Substitutions in a minibinder against a thioredoxin domain-containing protein

The target is a thioredoxin domain-containing protein from a Flavobacteriaceae bacterium.

Target sequence: MRRIIIVVPVLLTLISCNSKSKDVQVITIEEFTSTINKTRQKEKPTVYNFWATWCAPCIAEMPLIEQFALKHELNLKFVNVDRKNLWETRVPRMLKKLNLQSEVYLLDKAKRNNWYQAIDENWKAGLPVTLFTGRDKKVLYQGVLEEEDLLEITNKFNEEFIEDY

Starting binder sequence: MTVEEAKEIIKEVFGEKAKNLKFLKSWKLDDLTYFIFELPSGDKVIELAVSEEDNYLEVAVIKNGYVKPLELSEGDEDYEDMLKELIKEV

Co-folded model of the target and the binder:
């Protein structure tokens, strides 16, 4: 009687869950304004959606904005404006629950009370706010965005390719 | 926190301007509970965002989906000026 023991090696699956990396970066007001100036010069529009954990309308619209940006090949960045003491607590917990894939900036406001006016002088100190940059344009939208608003603003960025007759 | 407790906090902030609040809804996300009230005019909403874990209260006036906030905390250097501006929204 010969017992043949076939040891089958356990094949470790090399297919890791391809978790979409969410880059979360701290950015100062100065760095952010420099970034806006750069993305304003790009052909592909960059969209900055400003939000905070206390802003229920902001949170409600974020999935729609991300789906729109993905569908229309826009660069989307979420810009968080919560206090610094929430950056290691509530903000990451909420980002995990929201399960969004886009890059996130944590805006360092440097204790400026009117930091929003340093970004755009027409900003009325509220949320949500969405800033569209590209093709030498900068458009500030204040309020909740619907798909129709997103289409209208995005089409405005495309007008330069539609020649006058 | 209860709806009635949330309503009393809002009344303390806005005084007589908030005497006839109508509760619309509340909901939770993570450690935050949001209480949503309507003013009698029907065009303005007041939101209270609460975290008992972080000892956090924030009141906001919402018009046409645009949120103007005020954190109810001792540490806000501009609290009185921000309160004055927020009350004008109501």
């Amino acid at each position: 009687m010969r017992r043949i023991i076939i040891v089958v090696p356990v094949l470790l699956t090399l297919i890791s869950c391809n978790s979409k990396s969410k880059d979360v970066q701290v950015i100062t007001i100065e760095e952010f304004t420099s970034t806006i100036n750069k993305t304003r010069q790009k052909e592909k529009p960059t969209v900055y959606n400003f939000w905070a954990t206390w802003c229920a309308p902001c949170i409600a619209e974020m999935p729609l904005i991300e789906q729109f940006a993905l569908k229309h090949e826009l660069n989307l960045k979420f810009v968080n404006v919560d206090r610094k003491n929430l950056w290691e607590t509530r903000v990451p917990r909420m980002l995990k629950k929201l399960n969004l894939q886009s890059e996130v900036y944590l805006l360092d406001k440097a204790k400026r009370n009117n930091w929003y006016q340093a970004i755009d002088e027409n900003w009325k100190a509220g949320l949500p706010v969405t800033l569209f940059t590209g093709r030498d344009k900068k458009v500030l939208y204040q309020g909740v965005l619907e798909e129709e608003d997103l289409l209208e603003i995005t089409n405005k960025f495309n007008e330069e390719f539609i020649e006058d007759y | 926190m209860t709806v009635e407790e949330a309503k009393e906090i809002i009344k303390e902030v806005f005084g007589e301007k908030a005497k006839n609040l109508k509760f619309l809804k509340s909901w939770k996300l993570d450690d935050l509970t949001y209480f949503i009230f309507e003013l009698p005019s029907g065009d303005k909403v007041i939101e209270l965002a609460v975290s008992e874990e972080d000892n956090y209260l924030e009141v906001a006036v919402i018009k046409n989906g645009y949120v103007k906030p005020l954190e109810l905390s001792e540490g806000d250097e501009d609290y009185e000026d921000m309160l004055k501006e927020l009350i004008k929204e109501v």

Every structure and binding outcome described here comes from a computational prediction, and none has been measured.

Candidate 1. We begin with the starting binder as our reference, the design to beat, and the substitution D31→L. This loop aspartate forms salt bridges with the target's R90 and R93. The prediction is essentially unchanged, and the reference stays. Leucine loses both salt bridges and rests against R93. Perhaps the charge is dispensable because the binder's D30 and D54 already pair with the same arginines.

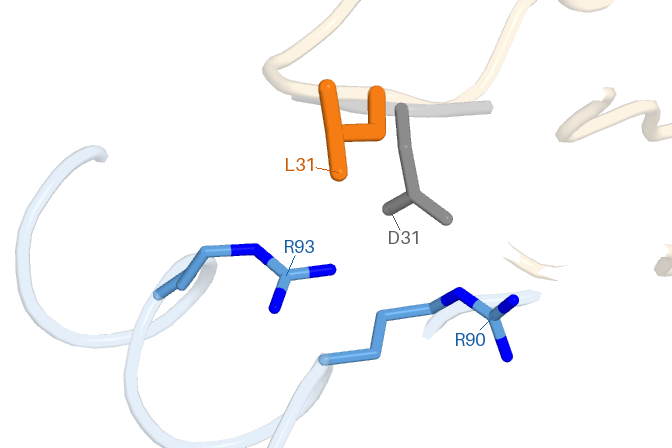
D31→L beside target R90 and R93, with the old side chain in gray, the new one in orange and the target's residues in blue. The close-ups each come from a single predicted structure, whose polar contacts are dashed; the description keeps to bonds found in a majority of the models.

Candidate 2. Next is L32→F, on the binder's second strand, where leucine lies against the target's T53 and R90. The calculation disfavors it, and we keep leucine. The binder can no longer be placed reliably on the target, so we have no new contacts to read. One possibility is that the ring is too bulky for this spot.

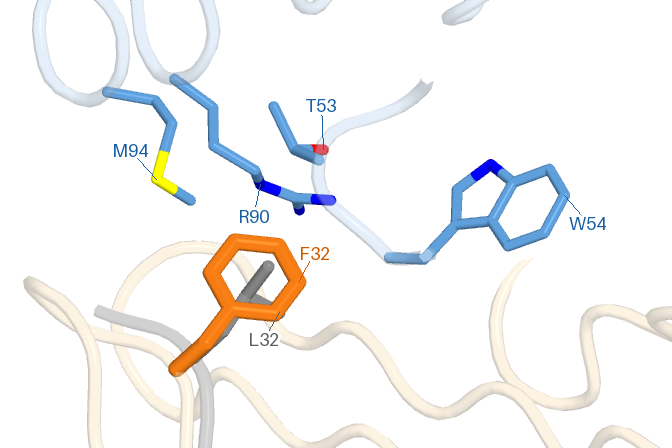
L32→F, shown with target T53, W54, R90 and M94.

Candidate 3. On the fifth strand, Y66→F removes a hydroxyl group. The tyrosine lies across the target's K124, G126, L127, V129, Q142 and G143, with hydrogen bonds to Q142 and the backbone of G126. The candidate comes out level with the reference and is not adopted. Phenylalanine covers much the same patch, adding target A125 and dropping G143, with neither hydrogen bond. This suggests that the ring matters more than its hydroxyl.

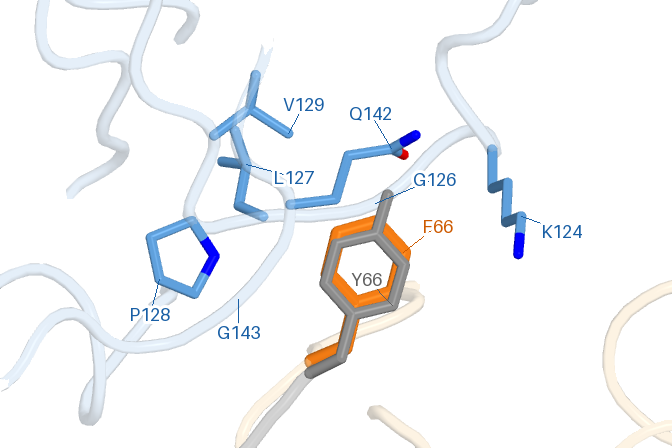
Y66→F among target residues including K124, G126, L127 and Q142.

Candidate 4. With L32→V, we shorten the second-strand side chain that touches target T53 and R90. There is no real predicted gain or loss, so leucine remains. Valine keeps R90 and trades T53 for the target's M94, while the binder's L29 picks up target L98 and its D54 settles against R90. The site seems able to adjust to a smaller aliphatic residue.

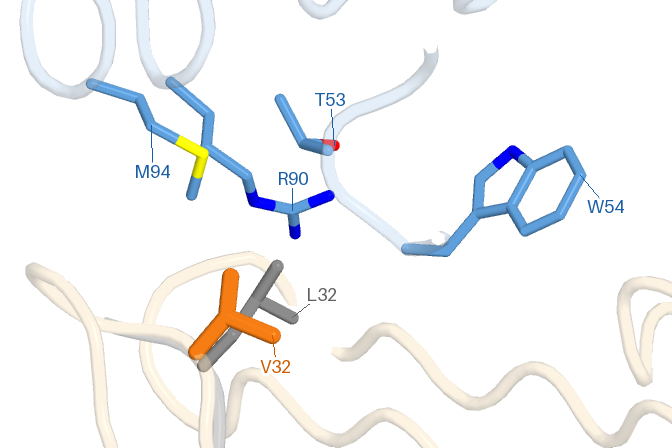
L32→V near T53, W54, R90 and M94 of the target.

Candidate 5. Now consider Y66→D, which puts a short acid in place of the ring lying between the target's G126, L127 and Q142. It comes out behind in the prediction and is dropped. No dependable binding arrangement emerges. Since phenylalanine is tolerated, the likely trouble is the lost ring surface, possibly compounded by a negative charge near the target's backbone carbonyls.

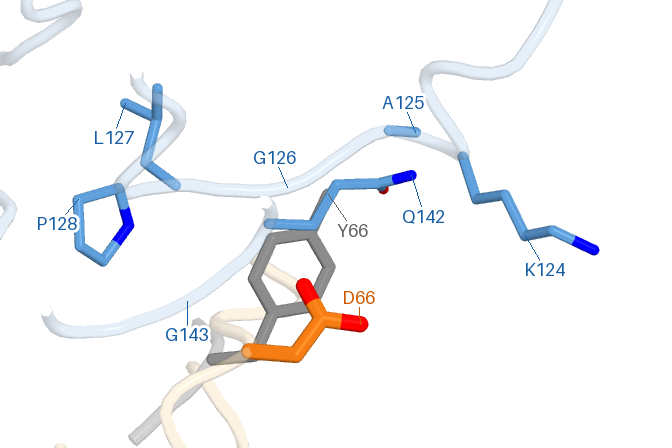
Y66→D with the target's K124 to P128 loop, Q142 and G143.

Candidate 6. On the third strand we have E47→I. The glutamate only grazes the target's W54, A56 and P57. The result is a predicted loss, and glutamate stays. The placement of the binder becomes uncertain, and the faint original contacts do not explain why. A residue that makes little contact is evidently not always free to change.

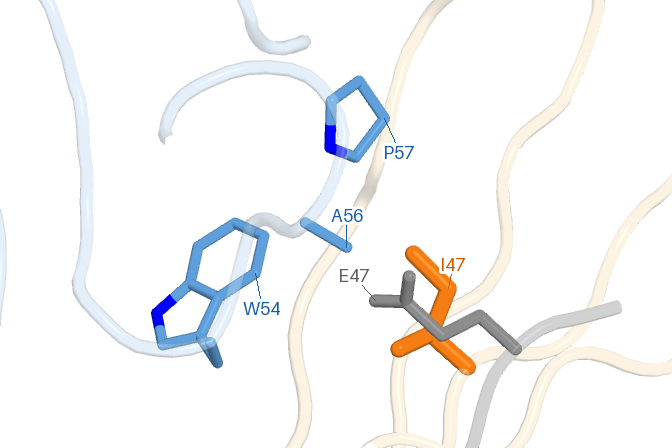
E47→I alongside target W54, A56 and P57.

Candidate 7. Y66→P replaces the fifth-strand tyrosine that covers the target's loop around G126 and hydrogen bonds to its Q142. This candidate is disfavored by the calculation, leaving the reference as it is. The modelled complex is too uncertain to interpret. Proline lacks the aromatic surface, and it may also distort the strand just where the binder's V67 makes a backbone hydrogen bond with target L127.

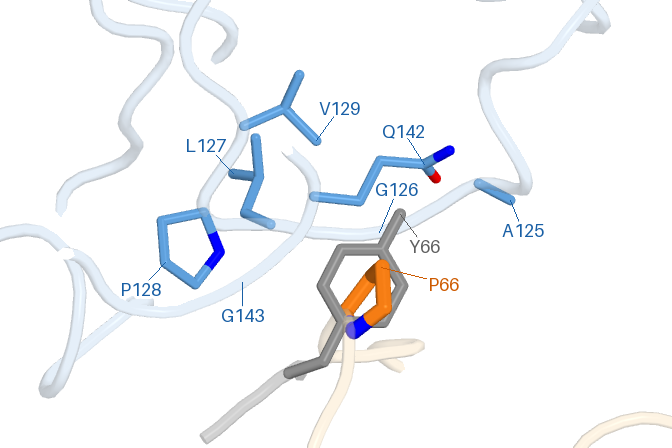
Y66→P with target residues A125 to V129, Q142 and G143.

Candidate 8. One position along is V67→Y. The valine touches the target's W54, C55 and P57, and its backbone pairs with that of target L127. The calculation rates the two designs about equally, and we stay with valine. Tyrosine meets the same partners and keeps the backbone hydrogen bond. Apparently there is room for a larger side chain, but the extra bulk finds nothing new to do.

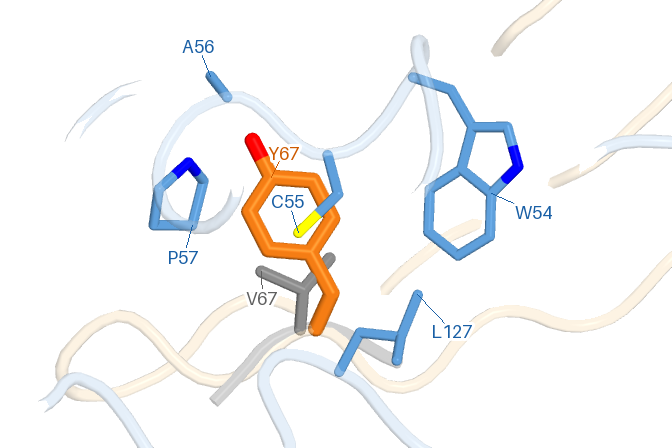
V67→Y next to the target's W54 to P57 segment and L127.

Candidate 9. We move to the fourth strand for E58→I. The glutamate lies against the target's W54 and forms a hydrogen bond with it. The modelled interface improves greatly, and this candidate becomes the reference. Isoleucine gives up the hydrogen bond but stays against W54, and the binder's Y56 gains contact with target L86. A plausible reading is that the broad, mostly nonpolar indole prefers a hydrocarbon neighbor. Stripping water from a carboxylate is costly, and a hydrogen bond may not repay that cost.

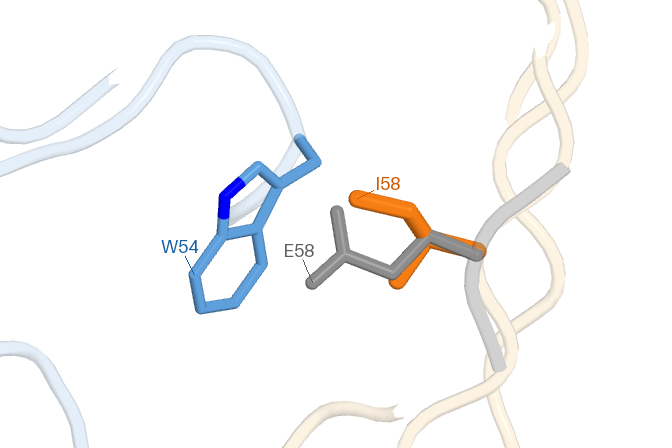
E58→I and the target's W54.

Candidate 10. With I58 in place, we see L32→F again, at the leucine that contacts target T53 and R90. It falls behind the new reference in the prediction and is set aside. Phenylalanine keeps both partners and reaches target W54, and the binder's D54 gains a salt bridge to target R93. However, binder A49 loses W54, and binder L29 loses target K97. The ring probably crowds its neighbors, which would fit both the earlier phenylalanine result and the tolerance of valine.

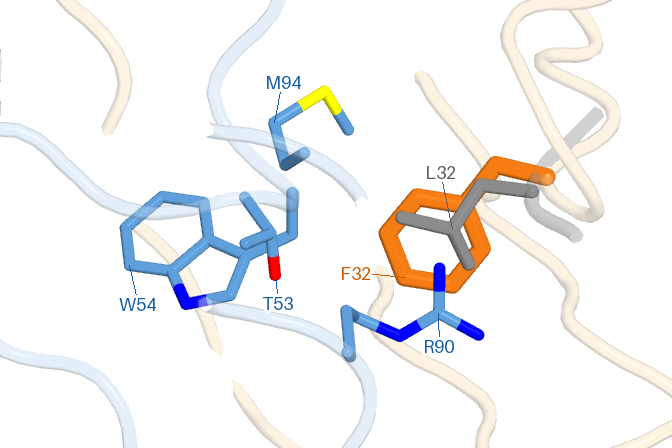
L32→F with the target's T53, W54, R90 and M94 drawn around it.

Candidate 11. Y56→W enlarges a fourth-strand aromatic residue that sits against L86 and R90 on a target helix. The modelled interface deteriorates, so tyrosine is retained. Tryptophan still touches R90, but it contacts target W54 instead of L86. The larger ring may simply fit less well against the helix.

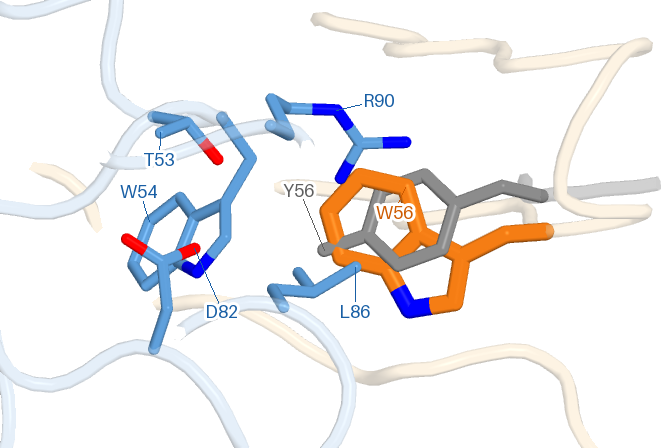
Y56→W among target T53, W54, D82, L86 and R90.

Candidate 12. The substitution here is P69→V, at a fifth-strand proline resting against target W54. The predicted loss is large, and we keep proline. Valine also touches W54, but the binder's V67 loses contact with target C55. That small change hardly accounts for the size of the effect. Proline's constrained backbone may be holding this strand in a shape that suits the target.

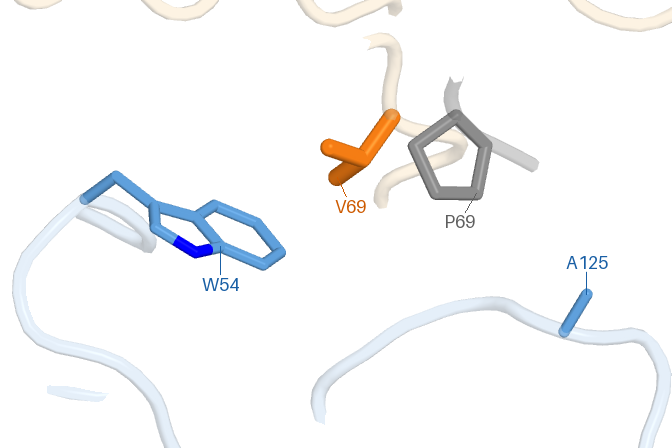
P69→V beside target W54 and A125.

Candidate 13. Y66→G removes the side chain altogether. In the current reference, the tyrosine contacts target K124, G126, L127, Q142 and G143, with hydrogen bonds to Q142 and the backbones of K124 and G126. The calculation strongly disfavors the change, and it goes no further. Glycine merely brushes L127 and G143, and a new hydrogen bond from binder E47 to the backbone of target A56 does not compensate. Most likely, too much of this patch is left uncovered.

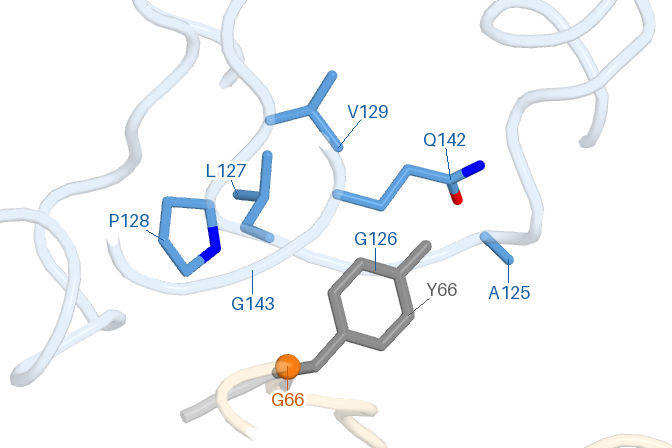
Y66→G with the target's A125 to V129 stretch, Q142 and G143.

Candidate 14. In the binder loop after the fifth strand, E74→P replaces a glutamate that lies against target R83 and forms a salt bridge with it. This candidate comes out ahead in the prediction, so the reference now carries both I58 and P74. Proline keeps touching R83 without the charge pairing. The contacts alone do not explain the gain, though proline may stiffen the loop, and an exposed salt bridge is often worth little.

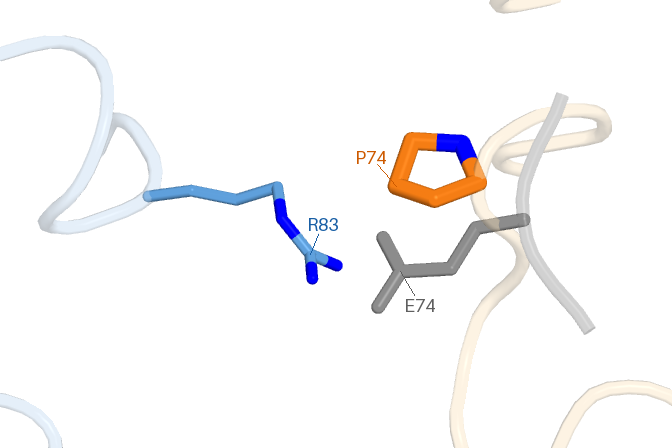
E74→P next to R83 of the target.

Candidate 15. With Y66→H, we exchange one aromatic ring for another. The tyrosine now touches target G126, L127, Q142 and G143, and hydrogen bonds to Q142 and the G126 backbone. The modelled interface deteriorates sharply, and tyrosine stays. Histidine holds on to G126 alone. Binder G65 gains a backbone hydrogen bond with target V144, but binder Y56 and V67 lose target L86 and W54, respectively. A smaller, more polar ring seems unable to span the patch, and the binder may shift as a result.

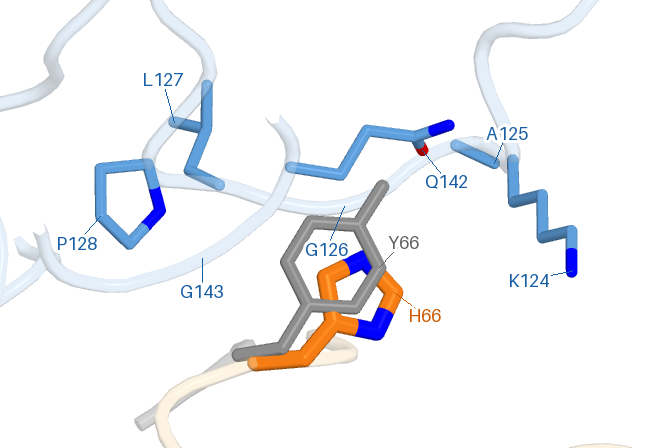
Y66→H near target K124 to P128, Q142 and G143.

Candidate 16. V67→A trims the fifth-strand valine that touches target W54, C55, P57 and L127 and pairs with the L127 backbone. It is favored by the calculation and joins the reference. Alanine keeps only the W54 contact and the backbone hydrogen bond. Elsewhere, binder A60 now reaches W54 and binder Y66 hydrogen bonds to the backbone of target K124, while binder E71 no longer lies against target R83. The small side chain may let neighboring residues settle closer, although the neutral tyrosine result on the starting design shows that bulk is not simply penalized here.

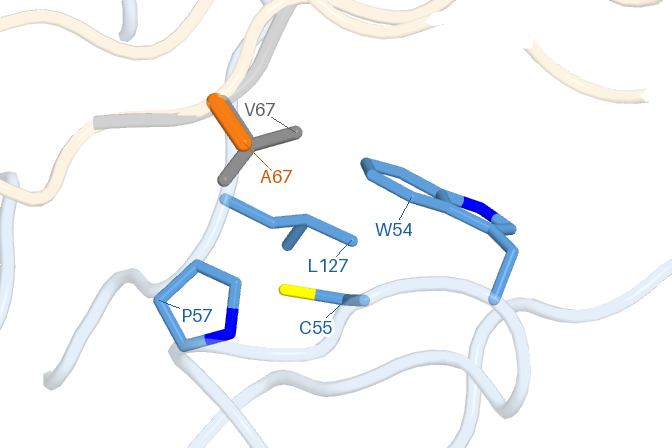
V67→A with target W54, C55, P57 and L127.

The best design overall is candidate 16, which carries E58→I, E74→P and V67→A. It comes out far ahead of the starting binder in the prediction, and its interface is modelled with confidence.

Final binder sequence: MTVEEAKEIIKEVFGEKAKNLKFLKSWKLDDLTYFIFELPSGDKVIELAVSEEDNYLIVAVIKNGYAKPLELSPGDEDYEDMLKELIKEV

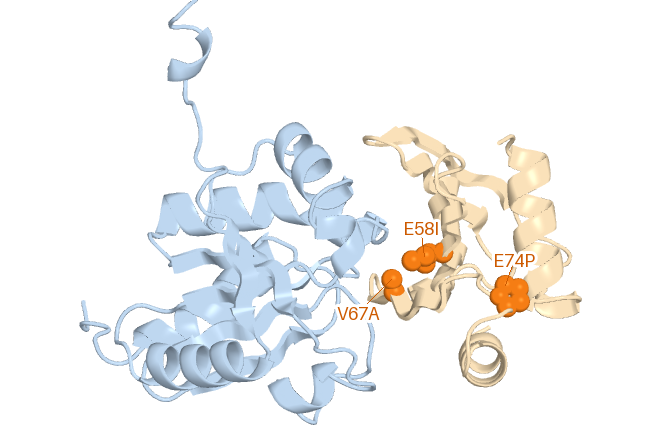
The whole final complex, with the target in pale blue, the binder in pale orange and the side chains that differ from the start as orange spheres.

So what does this target want from a binder? Above all, the predictions favor a largely nonpolar surround for its W54, supplied by the binder's Y34, A49, I58, A60, A67 and P69. Isoleucine in place of glutamate at 58 brings the largest predicted gain. Position 67 makes its backbone hydrogen bond to target L127 with every side chain tried, and alanine is preferred to valine there. At binder position 66, the predictions favor a six-membered aromatic ring across target G126, L127 and Q142, with the hydroxyl apparently optional.

Toward the target's helix around R90, they favor leucine or valine at binder position 32 and tyrosine at 56. The binder's D30, D31, D54 and E71 pair with target arginines, but not every salt bridge is needed: D31 can give way to leucine, and proline is favored over glutamate at 74. The binder changes that the predictions advise against are aspartate, proline, glycine or histidine at 66, phenylalanine at 32, tryptophan at 56, valine at 69, and isoleucine at 47, where the final design's glutamate hydrogen bonds to the backbone of target A56.